Q: What surface does this minibinder cover on RBE_1288, the putative protein-disulfide oxidoreductase from Rickettsia bellii?

The target sequence is: KEKVVEQESSESITPAQASTSDENNNQTTETTTPAVITPAVQEQIEQKPEVKTFKVTFKIDENDMVLGNKDSKIVVVEYFSPTCPHCAYYHSTIFPELKQKYIDTNKIAYVTREFIATKQDLDASILARCKGDINSFMLFHDIILKQQDKWSVSNKYRELLTDIGQLGGVTPEEYKKCLSDDKITETLIANTNFITKAPKFIGTPSFFVNGVQTENYSINSISAAIDKAIEESKNKIDL

The 65-residue starting binder is: NEEAKKLIREVQAVLRTLGLDEFIEFVKKLLEALKDDKGPVSRMLYAFLEENYAFFIETKKYQKK

Here is the predicted structure of the unmutated complex.
């Protein structure tokens, strides 16, 4: 007996609704022991959270980067970090199939939000948002993730991001202005703080279908969640 | 340097699992552990950590108290 008569044809997601406990950590599996310099770092890496399904209410607004059908009852929110290797893998290997199946067919609204964990994440995200429109965002999003191995761990990462900017039509002067634009940074940090407080947030990349976090970022897990939400929307009484 | 890049990638992975105050404490502990290490890989990691420490301190101005 599950009642999901929470929203109308418009997706309504409220960032402030997720204020709860937050020892919900994900473990990175590719870590080499003891490649990190101190025992304290190693100890902090080894944590295994229990996962439970929670519904998060997102508020989508004009600052969000949205693909697909903005009026869809089915809203998928992706959280990613520009420096996250799994996010680069998802974007190159899994996203094209999901885009073809659900976004290009106007079945869903697909929202991409940043999780800013490092200065490198912030500076890359500012570049992608610098022009402000979804087409520019997606152009830079693609380049940033495709070249992640080159820029993200370089001590010249800002110069490399500046070069990427020029490839996509953002001059070094424009990028400097965007880097000092508090409004872009405020949006990125607020969105990060919101999801960090969400119960059982599993890290990046993560996906919420109508506010319900998927088990993982596999094509099977995300597609099953989307297909379920589509089927449920056919059975609902419109409000 | 490939060794330094690998270590930076591992630290980035840990930072993605932490909240803001935990980020600051984690980075502080690493800076202290590395402060006297003269190796070139350690100096590259130290510089990366210093930048992120400054970033974490600065982000407090975007939080509403």
């Amino acid at each position: 007996k599950e009642k999901v008569v929470e929203q109308e044809s418009s997706e309504s997601i409220t960032p402030a609704q997720a204020s709860t406990s937050d020892e919900n950590n994900n473990q990175t599996t590719e870590t080499t022991t003891p490649a990190v310099i101190t025992p304290a770092v190693q100890e902090q890496i080894e944590q295994k959270p229990e996962v439970k399904t929670f519904k998060v209410t997102f508020k989508i607004d004009e600052n969000d980067m949205v693909l697909g059908n903005k009026d869809s009852k089915i809203v998928v929110v992706e959280y990613f970090s520009p420096t996250c290797p799994h996010c680069a893998y998802y974007h190159s290997t899994i996203f094209p199939e999901l885009k073809q199946k659900y976004i290009d067919t106007n079945k869903i609204a697909y929202v991409t939000r940043e999780f800013i964990a490092t200065k490198q994440d912030l500076d890359a995200s500012i570049l992608a948002r610098c022009k402000g429109d979804i087409n520019s965002f997606m152009l830079f999003h693609d380049i940033i993730l495709k070249q992640q191995d080159k820029w993200s761990v370089s001590n010249k990462y800002r110069e490399l991001l500046t070069d990427i900017g020029q490839l996509g039509g953002v001059t070094p002067e424009e990028y400097k202005k965007c880097l000092s634009d508090d409004k872009i940074t405020e949006t990125l940090i607020a969105n990060t703080n919101f999801i960090t407080k969400a119960p059982k947030f599993i890290g990046t990349p993560s996906f919420f279908v109508n506010g319900v976090q998927t088990e993982n970022y596999s094509i099977n897990s995300i597609s099953a969640a989307i297909d379920k939400a589509i089927e449920e929307s056919k059975n609902k009484i419109d409000l | 340097n490939e060794e330094a890049k690998k270590l930076i990638r591992e630290v980035q992975a840990v930072l993605r699992t932490l909240g803001l105050d935990e980020f600051i404490e984690f980075v502080k502990k690493l800076l202290e552990a590395l402060k006297d290490d003269k190796g070139p890989v350690s100096r590259m990691l130290y510089a990366f950590l210093e930048e992120n420490y400054a970033f974490f301190i600065e982000t407090k101005k975007y939080q509403k108290k």

A: It covers a patch of loops and helices centred on target residues I116 to Q120. The binder's first helix lies against target T83, C84, A117, T118, S152 and V153. Its third helix crosses the central stretch and reaches target Y157, R158 and the helix bearing D182 and I189. All structures and outcomes here are computed, not measured. Each variant is compared with the parent sequence, meaning the best design up to that point.

Q: True or false: the N52Q variant is predicted to bind less tightly than the starting sequence.

A: False; it is predicted to bind far more tightly, and becomes the parent sequence. In the third helix, either amide rests against target T118 and hydrogen-bonds to Q120 and the K119 backbone. The binder shifts, however, adding a hydrogen bond from its E51 to target Q120 and bringing its F55 against target A117. The longer side chain may let these neighbours settle better.

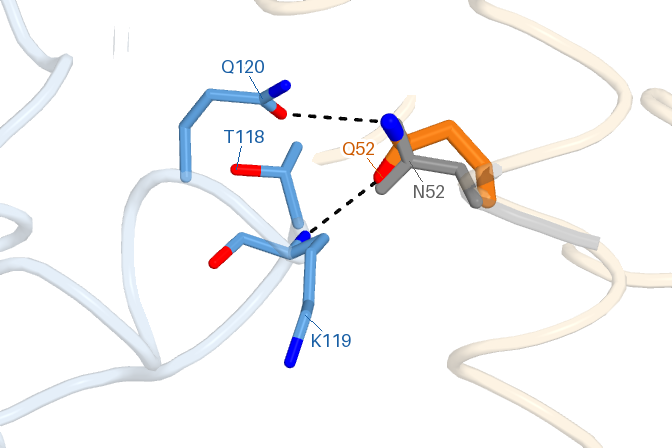
N52Q beside target T118, K119 and Q120, with the old side chain gray, the new one orange and target residues blue. Each close-up shows one of several predicted models, with close polar atoms joined by dashes; the description keeps to bonds found in a majority of the models.

Q: How would you tag R16V: better, worse or a tie?

A: Worse, by a large predicted margin. In the first helix, R16 hydrogen-bonds to target T83, including its backbone, and lies against C84 and A117. Valine lacks that reach and those donors, which probably explains the loss, though the variant cannot be placed reliably on the target.

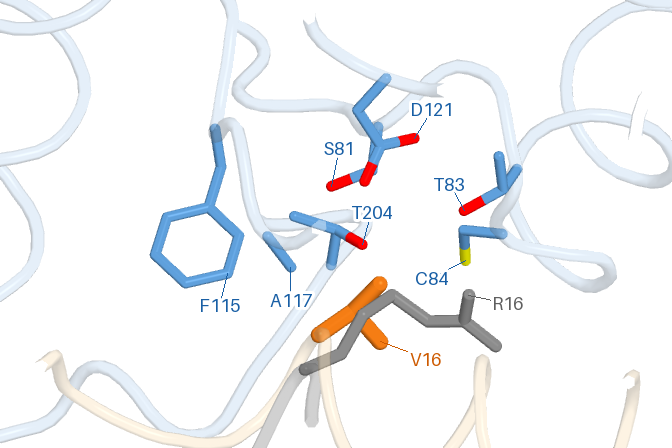
R16V with target S81, T83, C84, F115, A117, D121 and T204.

Q: In your opinion, does K5E push affinity up or down?

A: Up, in the prediction, and E5 joins the parent sequence. Both side chains touch target V153 from the first helix, so the contacts do not explain why reversing the charge helps.

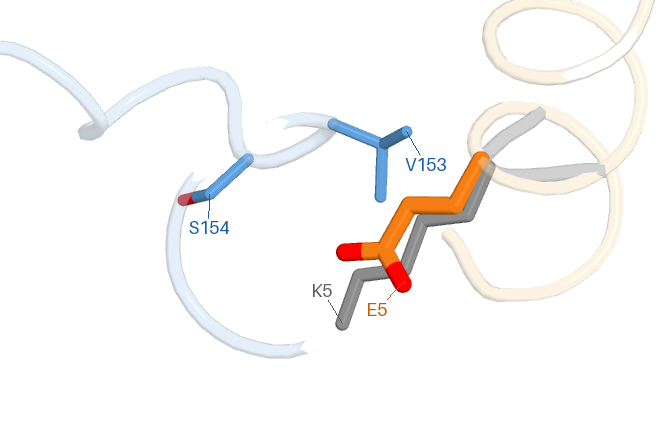
K5E near target V153 and S154, with the old binder laid onto the new pose.

Q: Would M44E be preferred over the parent sequence for engaging the target?

A: No; neither is predicted to bind better, so M44 stays. This third-helix methionine only grazes target N155. Glutamate makes fuller contact, but the binder moves and its E51 loses a salt bridge to target R158, possibly cancelling any benefit.

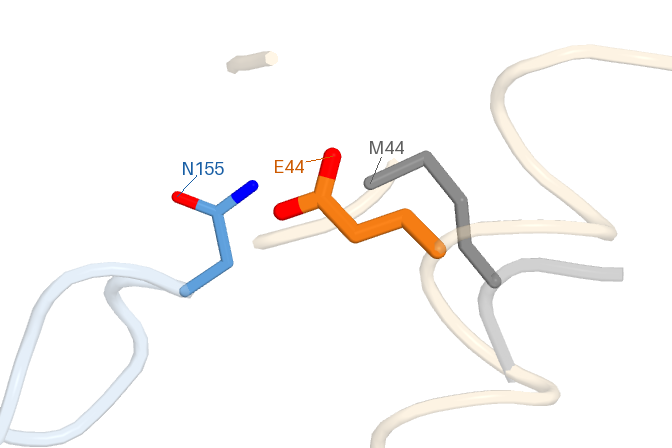
M44E beside target N155.

Q: True or false: E10Q weakens predicted binding.

A: False; modelled binding is roughly equal, and E10 stays. In the first helix, E10 has no consistent partner, while glutamine hydrogen-bonds to target S12 and touches I13. These contacts near the target's N-terminus bring no evident advantage.

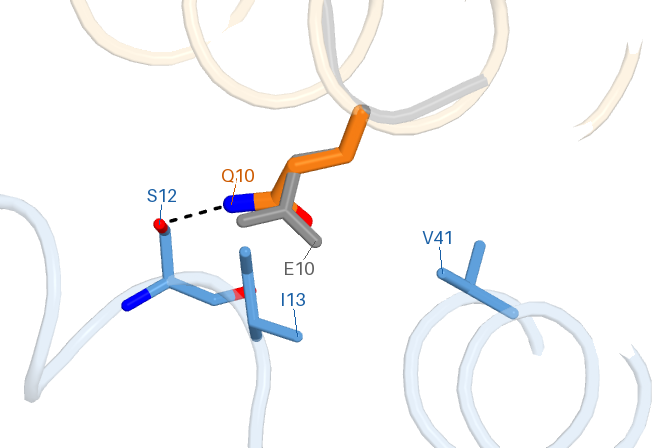
E10Q with target S12, I13 and V41, with the old binder overlaid on the new pose.

Q: Better, worse or a tie for Y62L?

A: A predicted tie, so Y62 remains. From the third helix, tyrosine hydrogen-bonds to target D182 and lies along T185, E186 and I189. Leucine keeps only the T185 contact, and the salt bridge from binder E51 to target R158 disappears. The tyrosine thus seems dispensable despite its broad footprint.

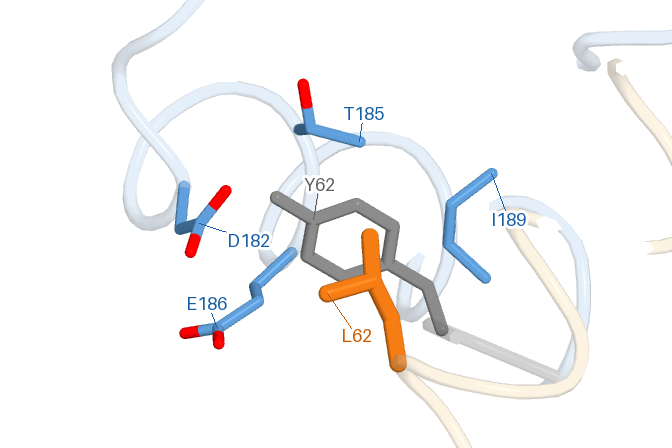
Y62L with target D182, T185, E186 and I189.

Q: Which way does Q52N move affinity?

A: Sharply down, as computed, so Q52 stays. Asparagine retains the contacts with target T118, K119 and Q120, but the binder repositions. Its E51 loses target Q120 and Y157, and its F55 loses target A117. This supports the idea that length at position 52 sets how the neighbours fit.

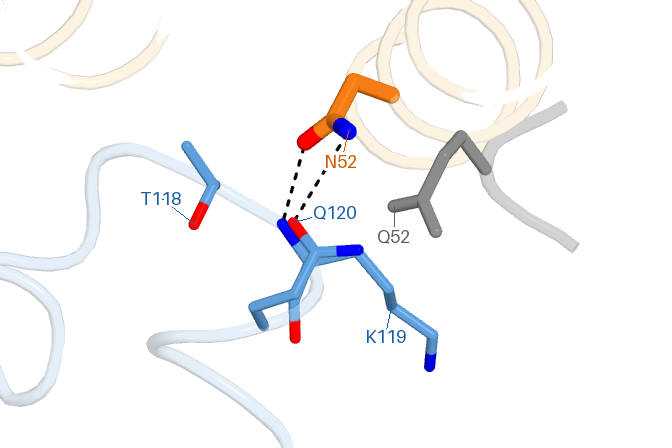
Q52N with target T118, K119 and Q120.

Q: Would a variant with K6R and L15M be preferred?

A: No, the parent sequence is expected to bind better. Both sites are in the first helix: position 6 has no stable partner either way, and position 15 keeps touching target T118. The binder shifts, separating its F55, T59 and Q63 from target A117, I189 and N193, respectively. Neither substitution can be blamed alone.

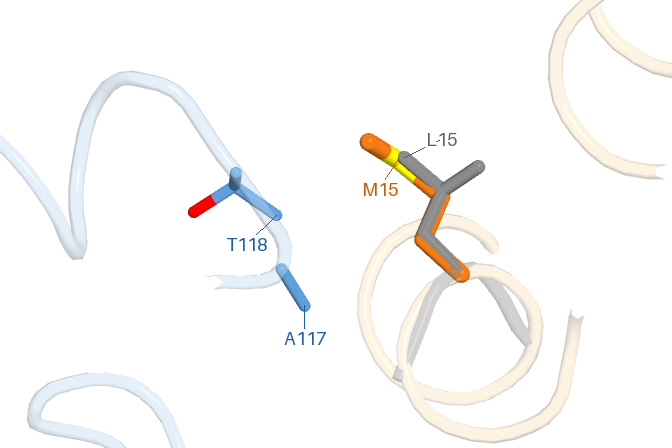
L15M beside target A117 and T118.

Q: True or false: Q52E gives looser predicted binding than the parent sequence.

A: True, it is predicted to bind far less tightly. Glutamate still contacts target T118, K119 and Q120, but the pose changes. Binder F48 and E51 lose target Q120, and E51 also leaves target Y157. Since glutamate matches glutamine in length, the neutral amide appears to matter as well as the reach.

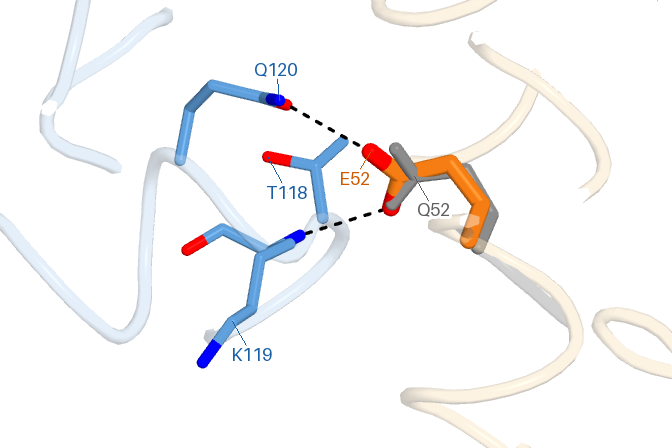
Q52E with target T118, K119 and Q120, with the old binder overlaid on the new pose.

Q: Which tag fits E10Q with Q12M: better, worse or tie?

A: Tie, by prediction, and neither is kept. In the first helix, binder Q12 hydrogen-bonds to the target's S152 backbone, whereas methionine leans on target Q120 and V153. Binder Q10 picks up target S9, while binder F48 loses target Q120. Gains and losses may balance.

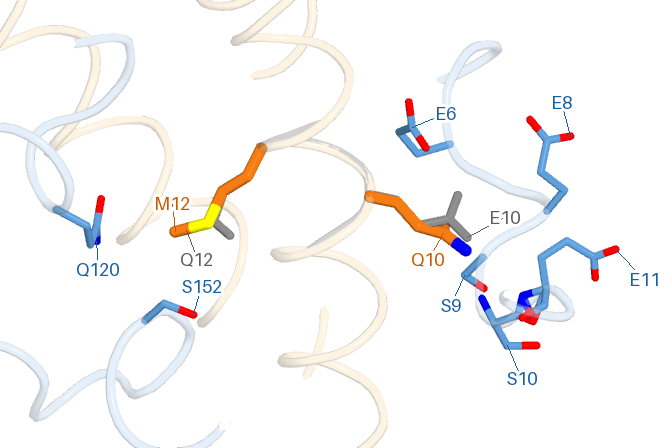
Q12M and E10Q with target residues including S9, Q120 and S152, with the old binder overlaid on the new pose.

Q: Do V11N and F55W together raise or lower affinity?

A: They lower predicted affinity greatly. First-helix position 11 goes from no regular contact to brushing target A35. In the third helix, F55 nestles against target I116 through K119 and L122. Tryptophan trades target A117 for I189, and the binder moves, pulling its E51 off target Y157. The ring may be too large, but losing the hydrophobic valine could also hurt.

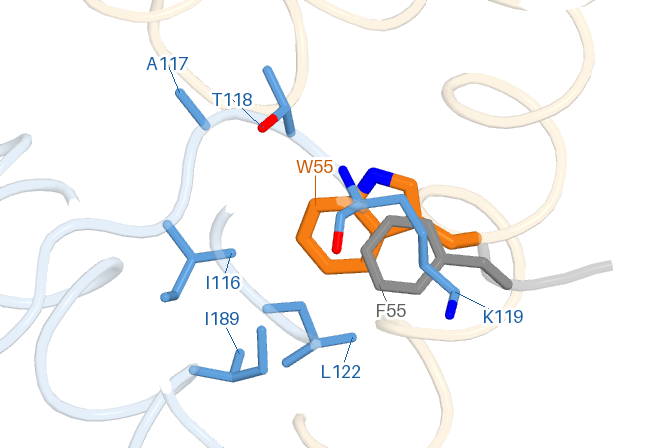
F55W with target I116, A117, T118, K119, L122 and I189.

Q: Would F55S engage the target better than the parent sequence?

A: No, the parent sequence has far better modelled binding. Serine retains only target K119, and binder L15, F48 and E51 lose contacts too. A small polar group presumably cannot replace a ring covering the nonpolar surface of target I116 and L122.

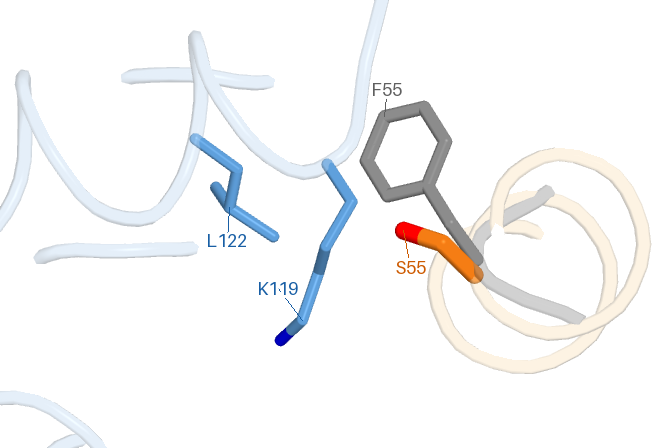
F55S with target K119 and L122, with the old binder overlaid on the new pose.

Q: True or false: M44S is predicted to bind less tightly.

A: False; computed binding is about equal, and M44 stays. Serine gives up the faint contact with target N155, and binder E51 loses its salt bridge to target R158. Taken with M44E, this suggests a tolerant position.

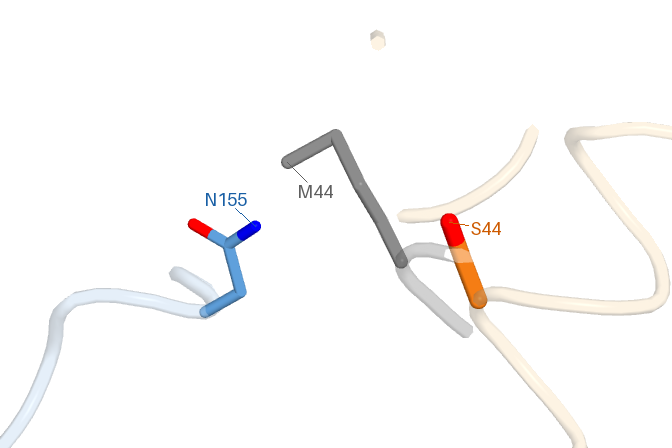
M44S near target N155.

Q: Is F23R with K29E better, worse or a tie?

A: Better, as predicted, and both enter the parent sequence. Both lie in the second helix. Where F23 only skims target A117, arginine rests against it and hydrogen-bonds to the target's I116 backbone. The binder also shifts, bringing its Q12 against target T118. Position 29 has no lasting contact before or after. Arginine's long reach to the backbone is a plausible cause, but no variant separates the two substitutions.

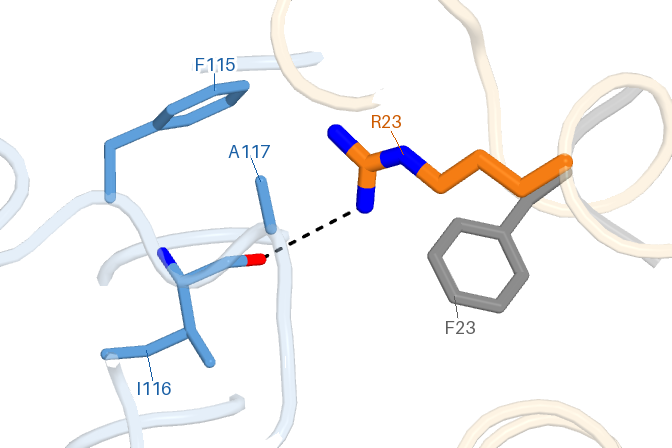
F23R beside target F115, I116 and A117.

Q: Does E5K with Q63E send affinity up or down?

A: Neither direction, it seems from the prediction, so the parent sequence stands. Position 5 still touches target V153, while position 63, in a binder loop, exchanges its hydrogen bond to target N193 for a glancing contact. Undoing K5E might be expected to hurt, and the contacts do not explain why this pair ties.

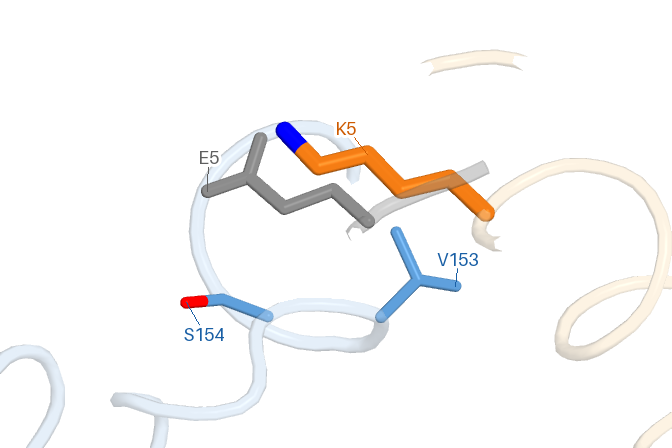
E5K near target V153 and S154.

Q: Would Q12Y be preferred over the parent sequence?

A: No, the parent sequence is predicted to bind better. Tyrosine keeps glutamine's contact with target T118 and its bond to the S152 backbone, and spreads onto T83 and Q120. Yet binder L15 loses target T118, and binder F48 loses target Q120. The bulky ring may gain its contacts at their expense.

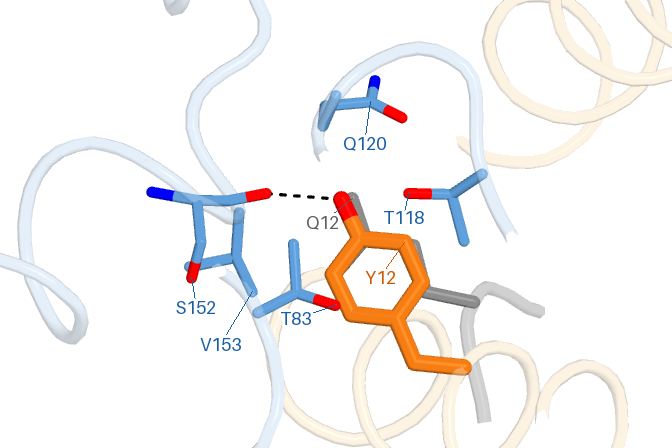
Q12Y with target T83, T118, Q120, S152 and V153.

Q: True or false: F48W loosens predicted binding.

A: True, modelled binding is weaker. In the third helix, tryptophan lies against target Q120 as phenylalanine does, and adds a hydrogen bond to it. However, binder Q12 and L15 come away from target T118, and binder E51 loses its packing against target Y157. Extra bulk may again disturb the surrounding fit.

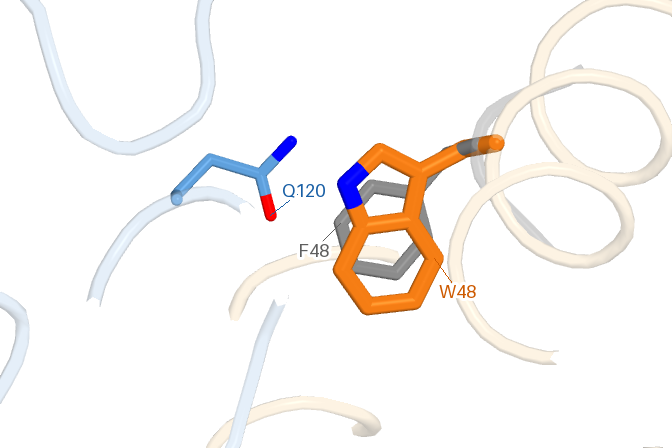
F48W beside target Q120.

Q: How would you tag I8W with F55D: better, worse or a tie?

A: Worse, with a large predicted loss. In the first helix, tryptophan keeps isoleucine's contact with target V153 and adds Q120. Aspartate at 55 retains only target K119, abandoning I116, T118 and L122. The resemblance to F55S points to the missing ring, although I8W may contribute.

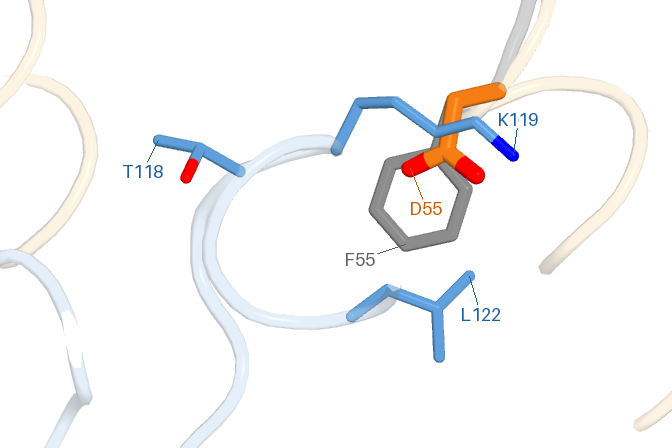
F55D with target T118, K119 and L122, with the old binder overlaid on the new pose.

Q: Which design comes out best overall?

A: The one carrying K5E, F23R, K29E and N52Q. It is predicted to bind far better than the start, and its interface is modelled with confidence.

Its sequence is: NEEAEKLIREVQAVLRTLGLDERIEFVKELLEALKDDKGPVSRMLYAFLEEQYAFFIETKKYQKK

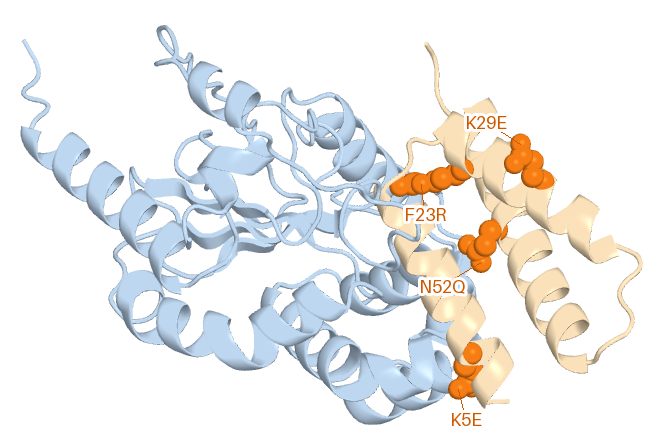
The whole final complex, with the target pale blue, the binder pale orange and side chains that differ from the start as orange spheres.

Q: What does this target want from a binder?

A: The predictions favor an interface built on binder positions 16, 52 and 55. They call for arginine at 16 to hydrogen-bond with target T83, glutamine's long neutral amide at 52 to meet target K119 and Q120, and phenylalanine at 55 to cover target I116, T118 and L122. They also favor the binder's R23 and E29 as a pair and, less consistently, glutamate at 5. Positions 10, 44 and 62 tolerate the substitutions tried.

The predictions argue against valine at 16, a shorter or acidic side chain at 52, a small polar one at 55, and the extra bulk of tyrosine at 12 or tryptophan at 48. They favor preserving the fit around target I116 to Q120 over adding contacts that disturb it.